Student: The target is a DUF2383 domain-containing protein from Sporocytophaga, possibly just one domain of it.

Target sequence: MKNKAVNSVNALNEILSSRQEAYRKAFSLTLARPVHELMHNHFRKSLILKEELNKIQGSTNIEDRFEISFSKNIWSDLGSAIENGGINKEQTVFDAFVQAEEGTIEDIAEIIENSPDADENSKAVLLRIKKEVSDDLKEIKSLWISE

Starting nanobody: QVQLVESGGGLVQAGGSLRLSCAASGRRSSIFNLGWFRQAQGKEREFVATIARSTGDTYYTNSVKGRFTISRDDATNTVYLQMNSLKPEDTAIYYCAATYLFLEDLGDLPSERYYWGQGTQVTVSS

Here is the predicted structure of the unmutated complex.
Amino acid sequence: MKNKAVNSVNALNEILSSRQEAYRKAFSLTLARPVHELMHNHFRKSLILKEELNKIQGSTNIEDRFEISFSKNIWSDLGSAIENGGINKEQTVFDAFVQAEEGTIEDIAEIIENSPDADENSKAVLLRIKKEVSDDLKEIKSLWISE
Amino acid sequence: QVQLVESGGGLVQAGGSLRLSCAASGRRSSIFNLGWFRQAQGKEREFVATIARSTGDTYYTNSVKGRFTISRDDATNTVYLQMNSLKPEDTAIYYCAATYLFLEDLGDLPSERYYWGQGTQVTVSS
Repeated sequence: MKNKAVNSVNALNEILSSRQEAYRKAFSLTLARPVHELMHNHFRKSLILKEELNKIQGSTNIEDRFEISFSKNIWSDLGSAIENGGINKEQTVFDAFVQAEEGTIEDIAEIIENSPDADENSKAVLLRIKKEVSDDLKEIKSLWISE
Repeated sequence: QVQLVESGGGLVQAGGSLRLSCAASGRRSSIFNLGWFRQAQGKEREFVATIARSTGDTYYTNSVKGRFTISRDDATNTVYLQMNSLKPEDTAIYYCAATYLFLEDLGDLPSERYYWGQGTQVTVSS
């Protein structure tokens, strides 16, 4: 049986897969050591988050009211730009990853907001994933963004 | 989704100044890079200026360097274009644009990668 809630979990899984792939492609960039370590850590975090998400695959009350494409497209375009040499300066890399992480956080927030009838376990997993991505974003900003 | 509202256009004499503003609102509006394009009558829309949200780095097309300054107020999610030393060839409809990905060749992205405002007319008389 198919429903919108299953589609939103599948959409988030695709977002996390694209996130993982973008971080993996970033391994090939020439970056300062702490940034390189951050990329590896966030790559591994993406796998862990997908495993957590798989625990609620099949939940029936998670709604998806946005195009599956928003932050997935950001991550995919970022990965392609890295692969094709269109993004290689450390500052540009940071800016792009910040935008992609913020987009991911907003997509998760929208899934939660539009799924008021989701069971408590599904809500808790989604909130945890959002928290983990938010912490990853804070790490990027603390390492990179002066002001 | 993202809504962009431009203001500040008008008629000005050559050598004069105008300040355009663009307020961005809606879900995810704060994560976009904001910038300006313009379209003169009978011509293709062209890149004018953008400011990277995370770094504050600014980028300009060559014909406006030294005359135009882009800035952003994160508290109000508003981008400004200060246009000084205006010339008749600056006459155009100025569009606010939003895009989610900064690339090193940002101004070359296809138009479907941008969210667009309605535009504001700038007319520079001789």

Where does the nanobody sit?

Tutor: On a largely helical surface, where target acids such as D77, D95 and E110 accompany hydrophobic F70 and I74. All structures and binding changes here are a computational model's predictions, with nothing measured. Numbering runs sequentially along each chain, without an antibody scheme.

Student: What does T55->R + Y100->A do to the binder?

Tutor: It scores level with the start, which remains the working design. In CDR2, arginine rests against target Q91 as threonine did. In CDR3, alanine loses tyrosine's hydrogen bond to target D77 but touches F70 and I74. A new salt bridge from binder E104 to target K89 may compensate.

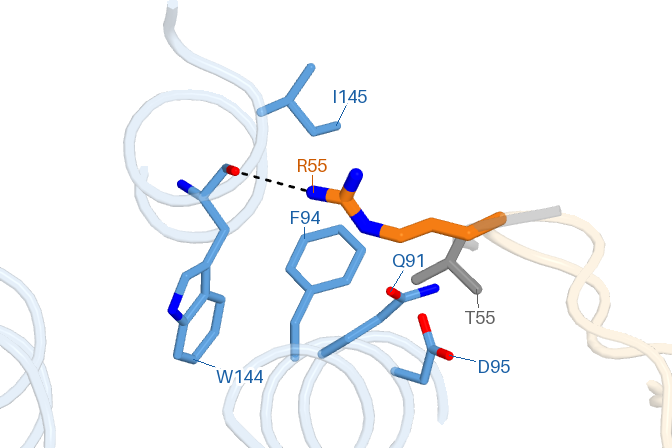
T55->R near target Q91, F94 and D95, with the old side chain gray, the new one orange and target residues blue. Throughout, dashed lines are the polar contacts of just the one model drawn; the text counts only contacts that most of the models share.

Student: And L101->N + F102->I?

Tutor: This also scores about even and is not kept. Asparagine gives up leucine's packing against target D77, while isoleucine settles against target T92 and A96, which phenylalanine only grazed. These CDR3 changes may cancel.

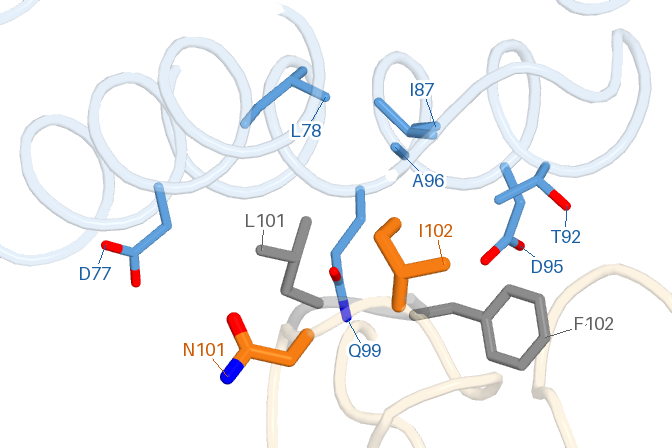
L101->N + F102->I near target D77, T92 and A96.

Student: How about N33->A + Y100->A?

Tutor: It scores far below the start. The swaps remove side chains that hydrogen-bond to target Q99 and D77, and the mutant cannot be placed reliably. Since Y100->A was tolerated earlier, suspicion falls on losing N33 in CDR1, or on losing both together.

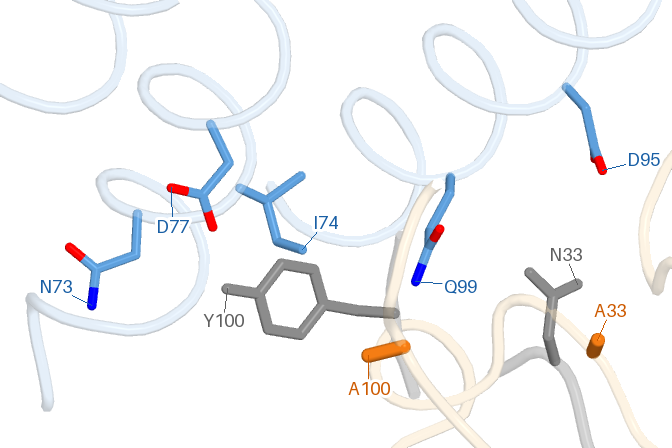
N33->A + Y100->A near target I74, D77 and Q99.

Student: What about N33->A + Y100->T?

Tutor: That scores below the start, again without a trustworthy structure. Threonine offers a hydroxyl but lacks tyrosine's reach, and the binder still lacks the amide that met target Q99.

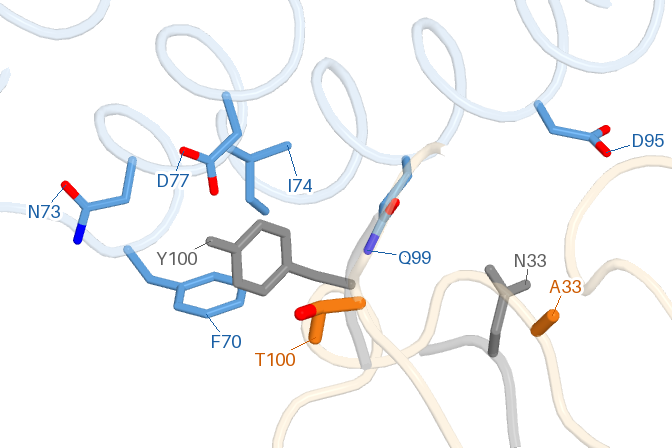
N33->A + Y100->T near target F70, D77 and Q99.

Student: What happens with S54->Y + G107->E?

Tutor: This mutant scores above the start and becomes the working design. Serine hydrogen-bonded to target D95. Tyrosine keeps the backbone bond, spreads over target F94, V98, Q99 and E102, and hydrogen-bonds to that glutamate. Binder position 107 has no lasting contact either way, so the ring is the likelier cause, though it is not tested alone.

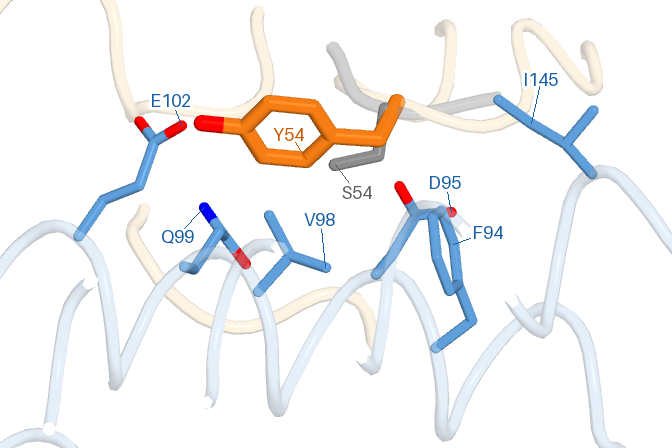
S54->Y near target D95, V98, Q99 and E102.

Student: And F102->E?

Tutor: It scores far below the working design, with no dependable placement. Phenylalanine brushed target I87, T92 and Q99. A charge may be costly to bury there, especially against an acidic target.

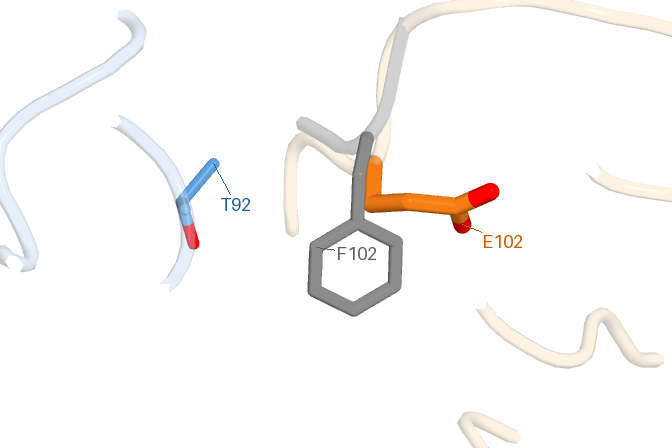
F102->E near target T92.

Student: How does Y100->D + L103->H fare?

Tutor: Far below the working design, and its geometry is uncertain. Tyrosine lay against target N73, I74 and D77, and leucine against target I87. Aspartate might repel D77, and histidine is a more polar neighbor for I87, but the effects cannot be separated.

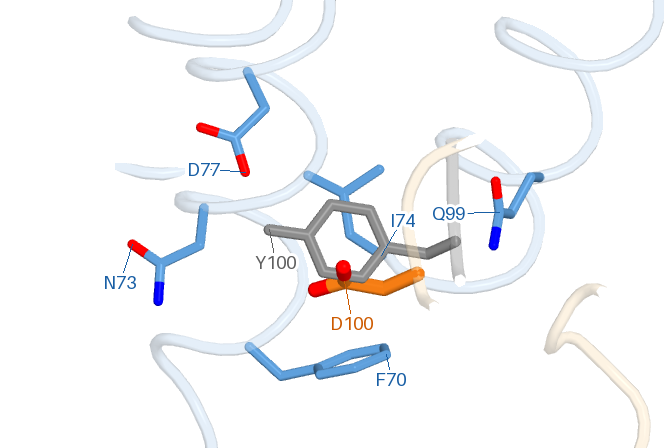
Y100->D near target N73, I74 and D77.

Student: What about Y100->N + F102->S?

Tutor: The pair scores far below the working design and yields no reliable complex. Small polar groups replace the rings near target I74 and I87, plausibly leaving CDR3 too little hydrophobic surface.

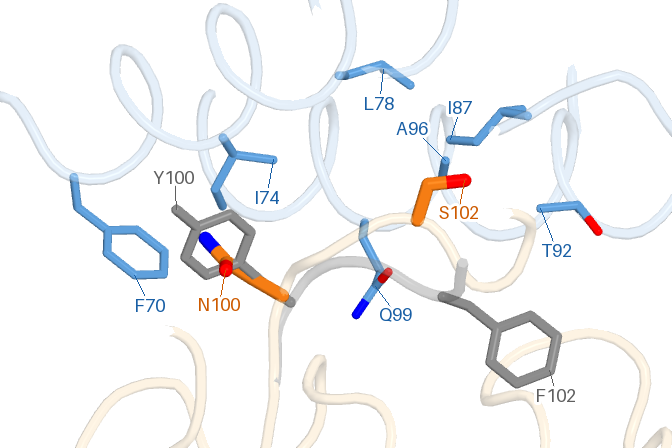
Y100->N + F102->S laid onto the earlier design's pose, near target I74, I87 and T92.

Student: And S30->A + R113->K?

Tutor: It scores above the working design, so both swaps carry forward. Arginine only skimmed target D77, whereas lysine forms a salt bridge with it. Binder Y100 also gains target F70, and binder E104 gains a backbone hydrogen bond with target G86. Position 30 has no steady contact before or after, although a contribution cannot be excluded.

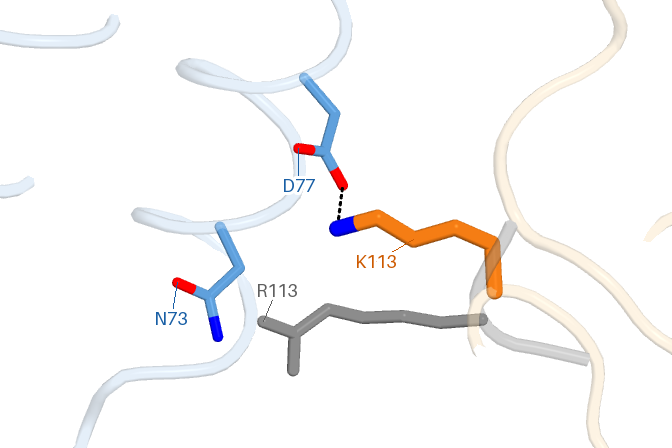
R113->K near target N73 and D77.

Student: What does Y54->D + L101->I do?

Tutor: This scores far below the new working design. A ring covering target D95, V98 and Q99 gives way to a negative charge beside D95, isoleucine loses leucine's contact with target D77, and the binder shifts. Repulsion and lost packing could both contribute.

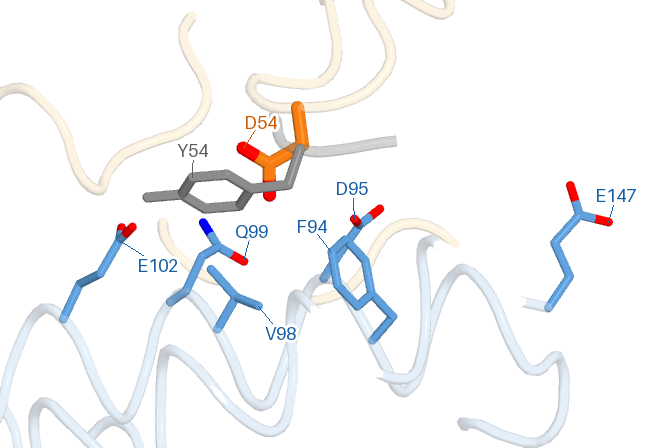
Y54->D near target D95, V98 and Q99.

Student: How about T55->N?

Tutor: It scores below the working design. Threonine nestled against target Q91, F94 and D95, with a backbone hydrogen bond to D95. Asparagine holds none of these, and neighboring binder Y54 loses its own bond to D95. Threonine's branched shape may seat this loop better.

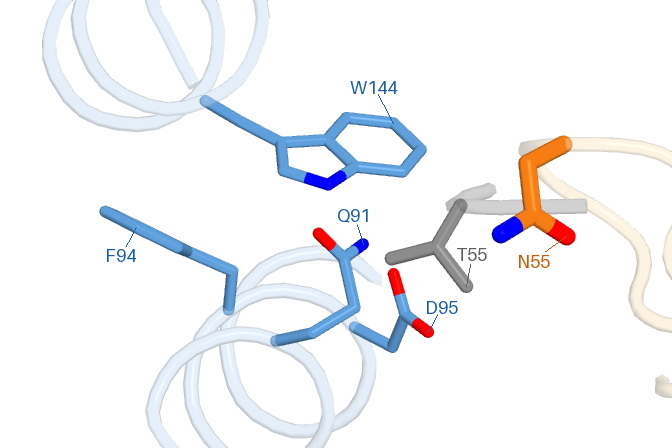
T55->N near target Q91, F94 and D95.

Student: And A52->Y + K113->Y?

Tutor: That mutant scores far below the working design. Tyrosine at 52 hardly reaches target D95, just like alanine, while tyrosine at 113 forfeits the salt bridge to target D77. Either unproductive bulk or lost charge could be responsible.

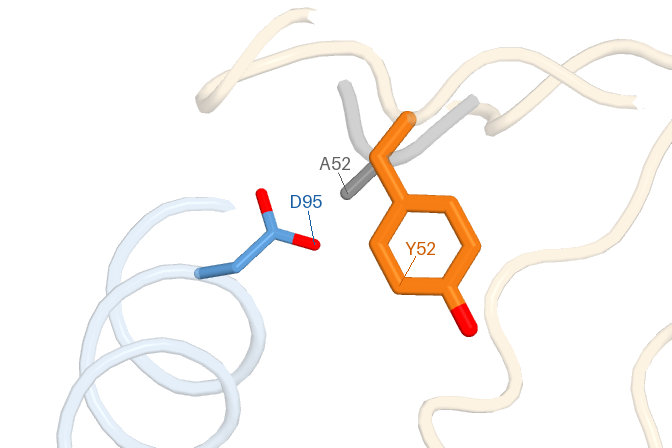
A52->Y near target D95.

Student: What about F102->I alone?

Tutor: It scores above the working design and replaces it. Both side chains only graze target I87 and T92, and binder Y54 loses some packing with target D95, so the contacts do not explain the gain.

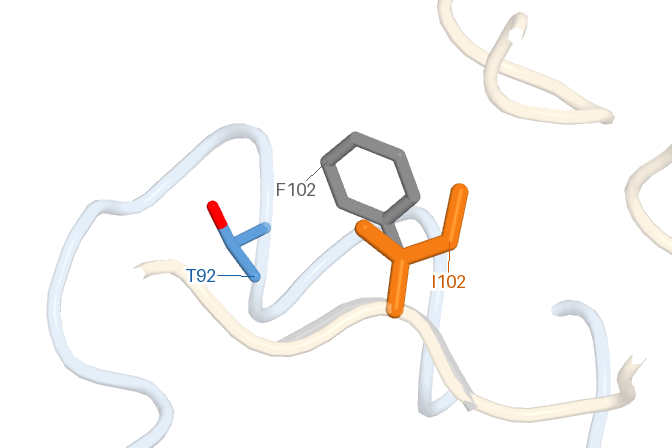
F102->I near target T92.

Student: How does A52->N + T55->N do?

Tutor: Far below the updated working design. N52 turns a glancing contact with target D95 into a hydrogen bond, but N55 retains only a light touch on target Q91. The hydrogen bonds from binder N33 to target Q99 and binder Y54 to target D95 also disappear.

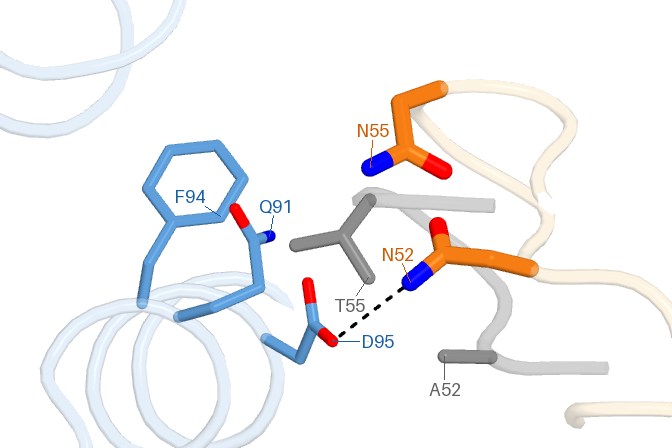
A52->N + T55->N near target Q91, F94 and D95.

Student: And T55->N alone in this background?

Tutor: Here it scores far below the working design. Threonine's packing and backbone bond to target D95 go again, along with those same bonds from binder N33 and Y54. The disturbance seems to spread beyond CDR2.

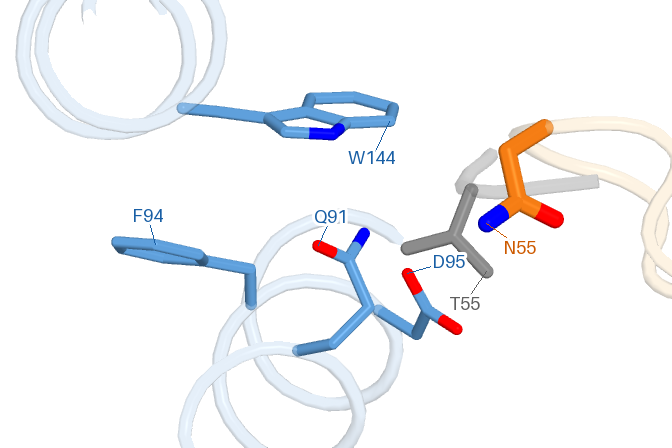
T55->N near target Q91, F94, D95 and W144.

Student: What happens with R27->G + Y59->F?

Tutor: It scores far below the working design. Glycine removes CDR1 R27's salt bridge and packing with target E110, and may loosen the loop. Neither ring at 59 holds a target contact, so arginine's loss is the likelier, unproven, cause.

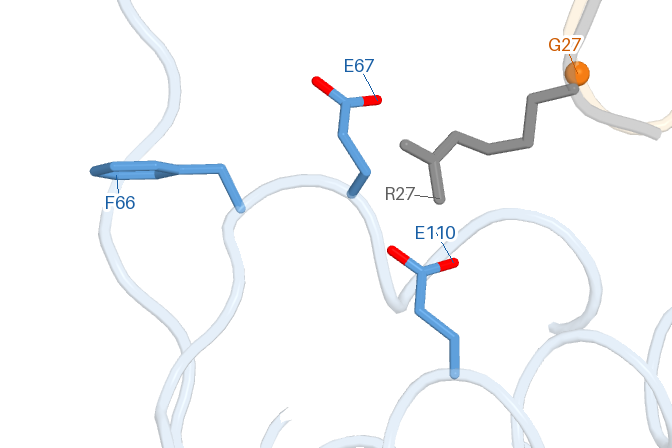
R27->G near target F66, E67 and E110.

Student: And A52->N by itself?

Tutor: This scores far below the working design. Asparagine hydrogen-bonds to target D95, which alanine merely brushed, but binder Y54 loses its bond there, binder N33 its bond to target Q99, and binder T55 its packing with target F94. One new bond apparently costs several existing contacts.

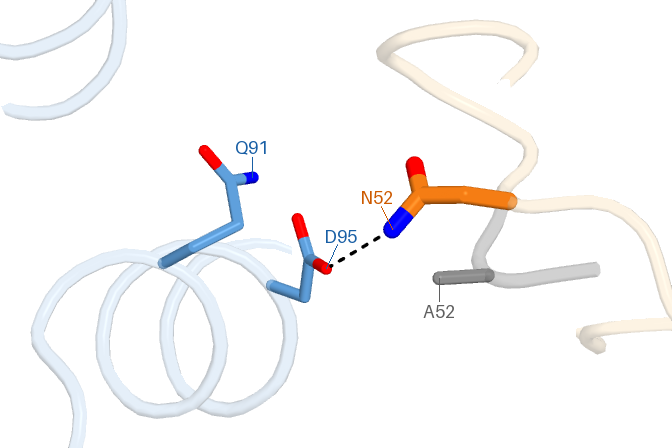
A52->N near target Q91 and D95.

Student: Which design comes out best overall?

Tutor: The one carrying S30->A + S54->Y + F102->I + G107->E + R113->K. It scores far above the start, and its interface is predicted with confidence.

Final sequence: QVQLVESGGGLVQAGGSLRLSCAASGRRSAIFNLGWFRQAQGKEREFVATIARYTGDTYYTNSVKGRFTISRDDATNTVYLQMNSLKPEDTAIYYCAATYLILEDLEDLPSEKYYWGQGTQVTVSS

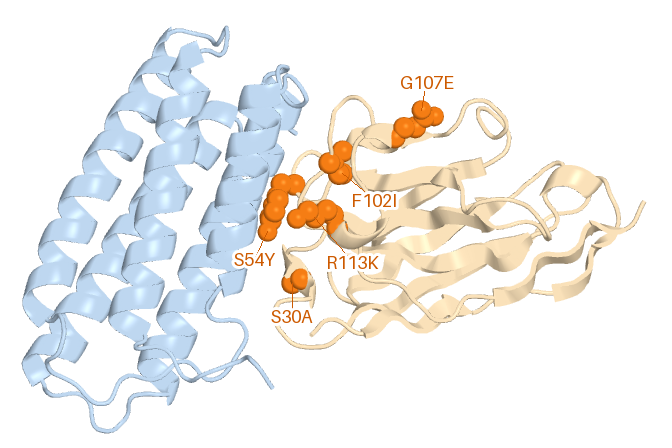
The whole final complex, with the target pale blue, the binder pale orange and side chains that differ from the start as orange spheres.

Student: So what does this target want from a binder?

Tutor: The predictions favor positive charges facing its acids: binder R27 and R28 at target E110, R28 also at target D107, and binder K113 at target D77. They favor hydrophobic cover too, with binder I31, F32 and Y100 around target F70, and binder Y54 across target V98 and Q99. The target loop from G86 to K89 is met by binder L103's packing and E104's hydrogen bonds.

At binder 102, a nonpolar side chain does best, with isoleucine ahead of phenylalanine. Near target D95, the predictions favor keeping the binder's small A52 and its T55, along with N33's hydrogen bond to target Q99.

They disfavor acid at binder 102 and asparagine at 52 or 55. Paired swaps also caution against acids at 54 or 100 and against removing the positive charge at 27 or 113. An added hydrogen bond is not expected to help if it displaces the contacts around it.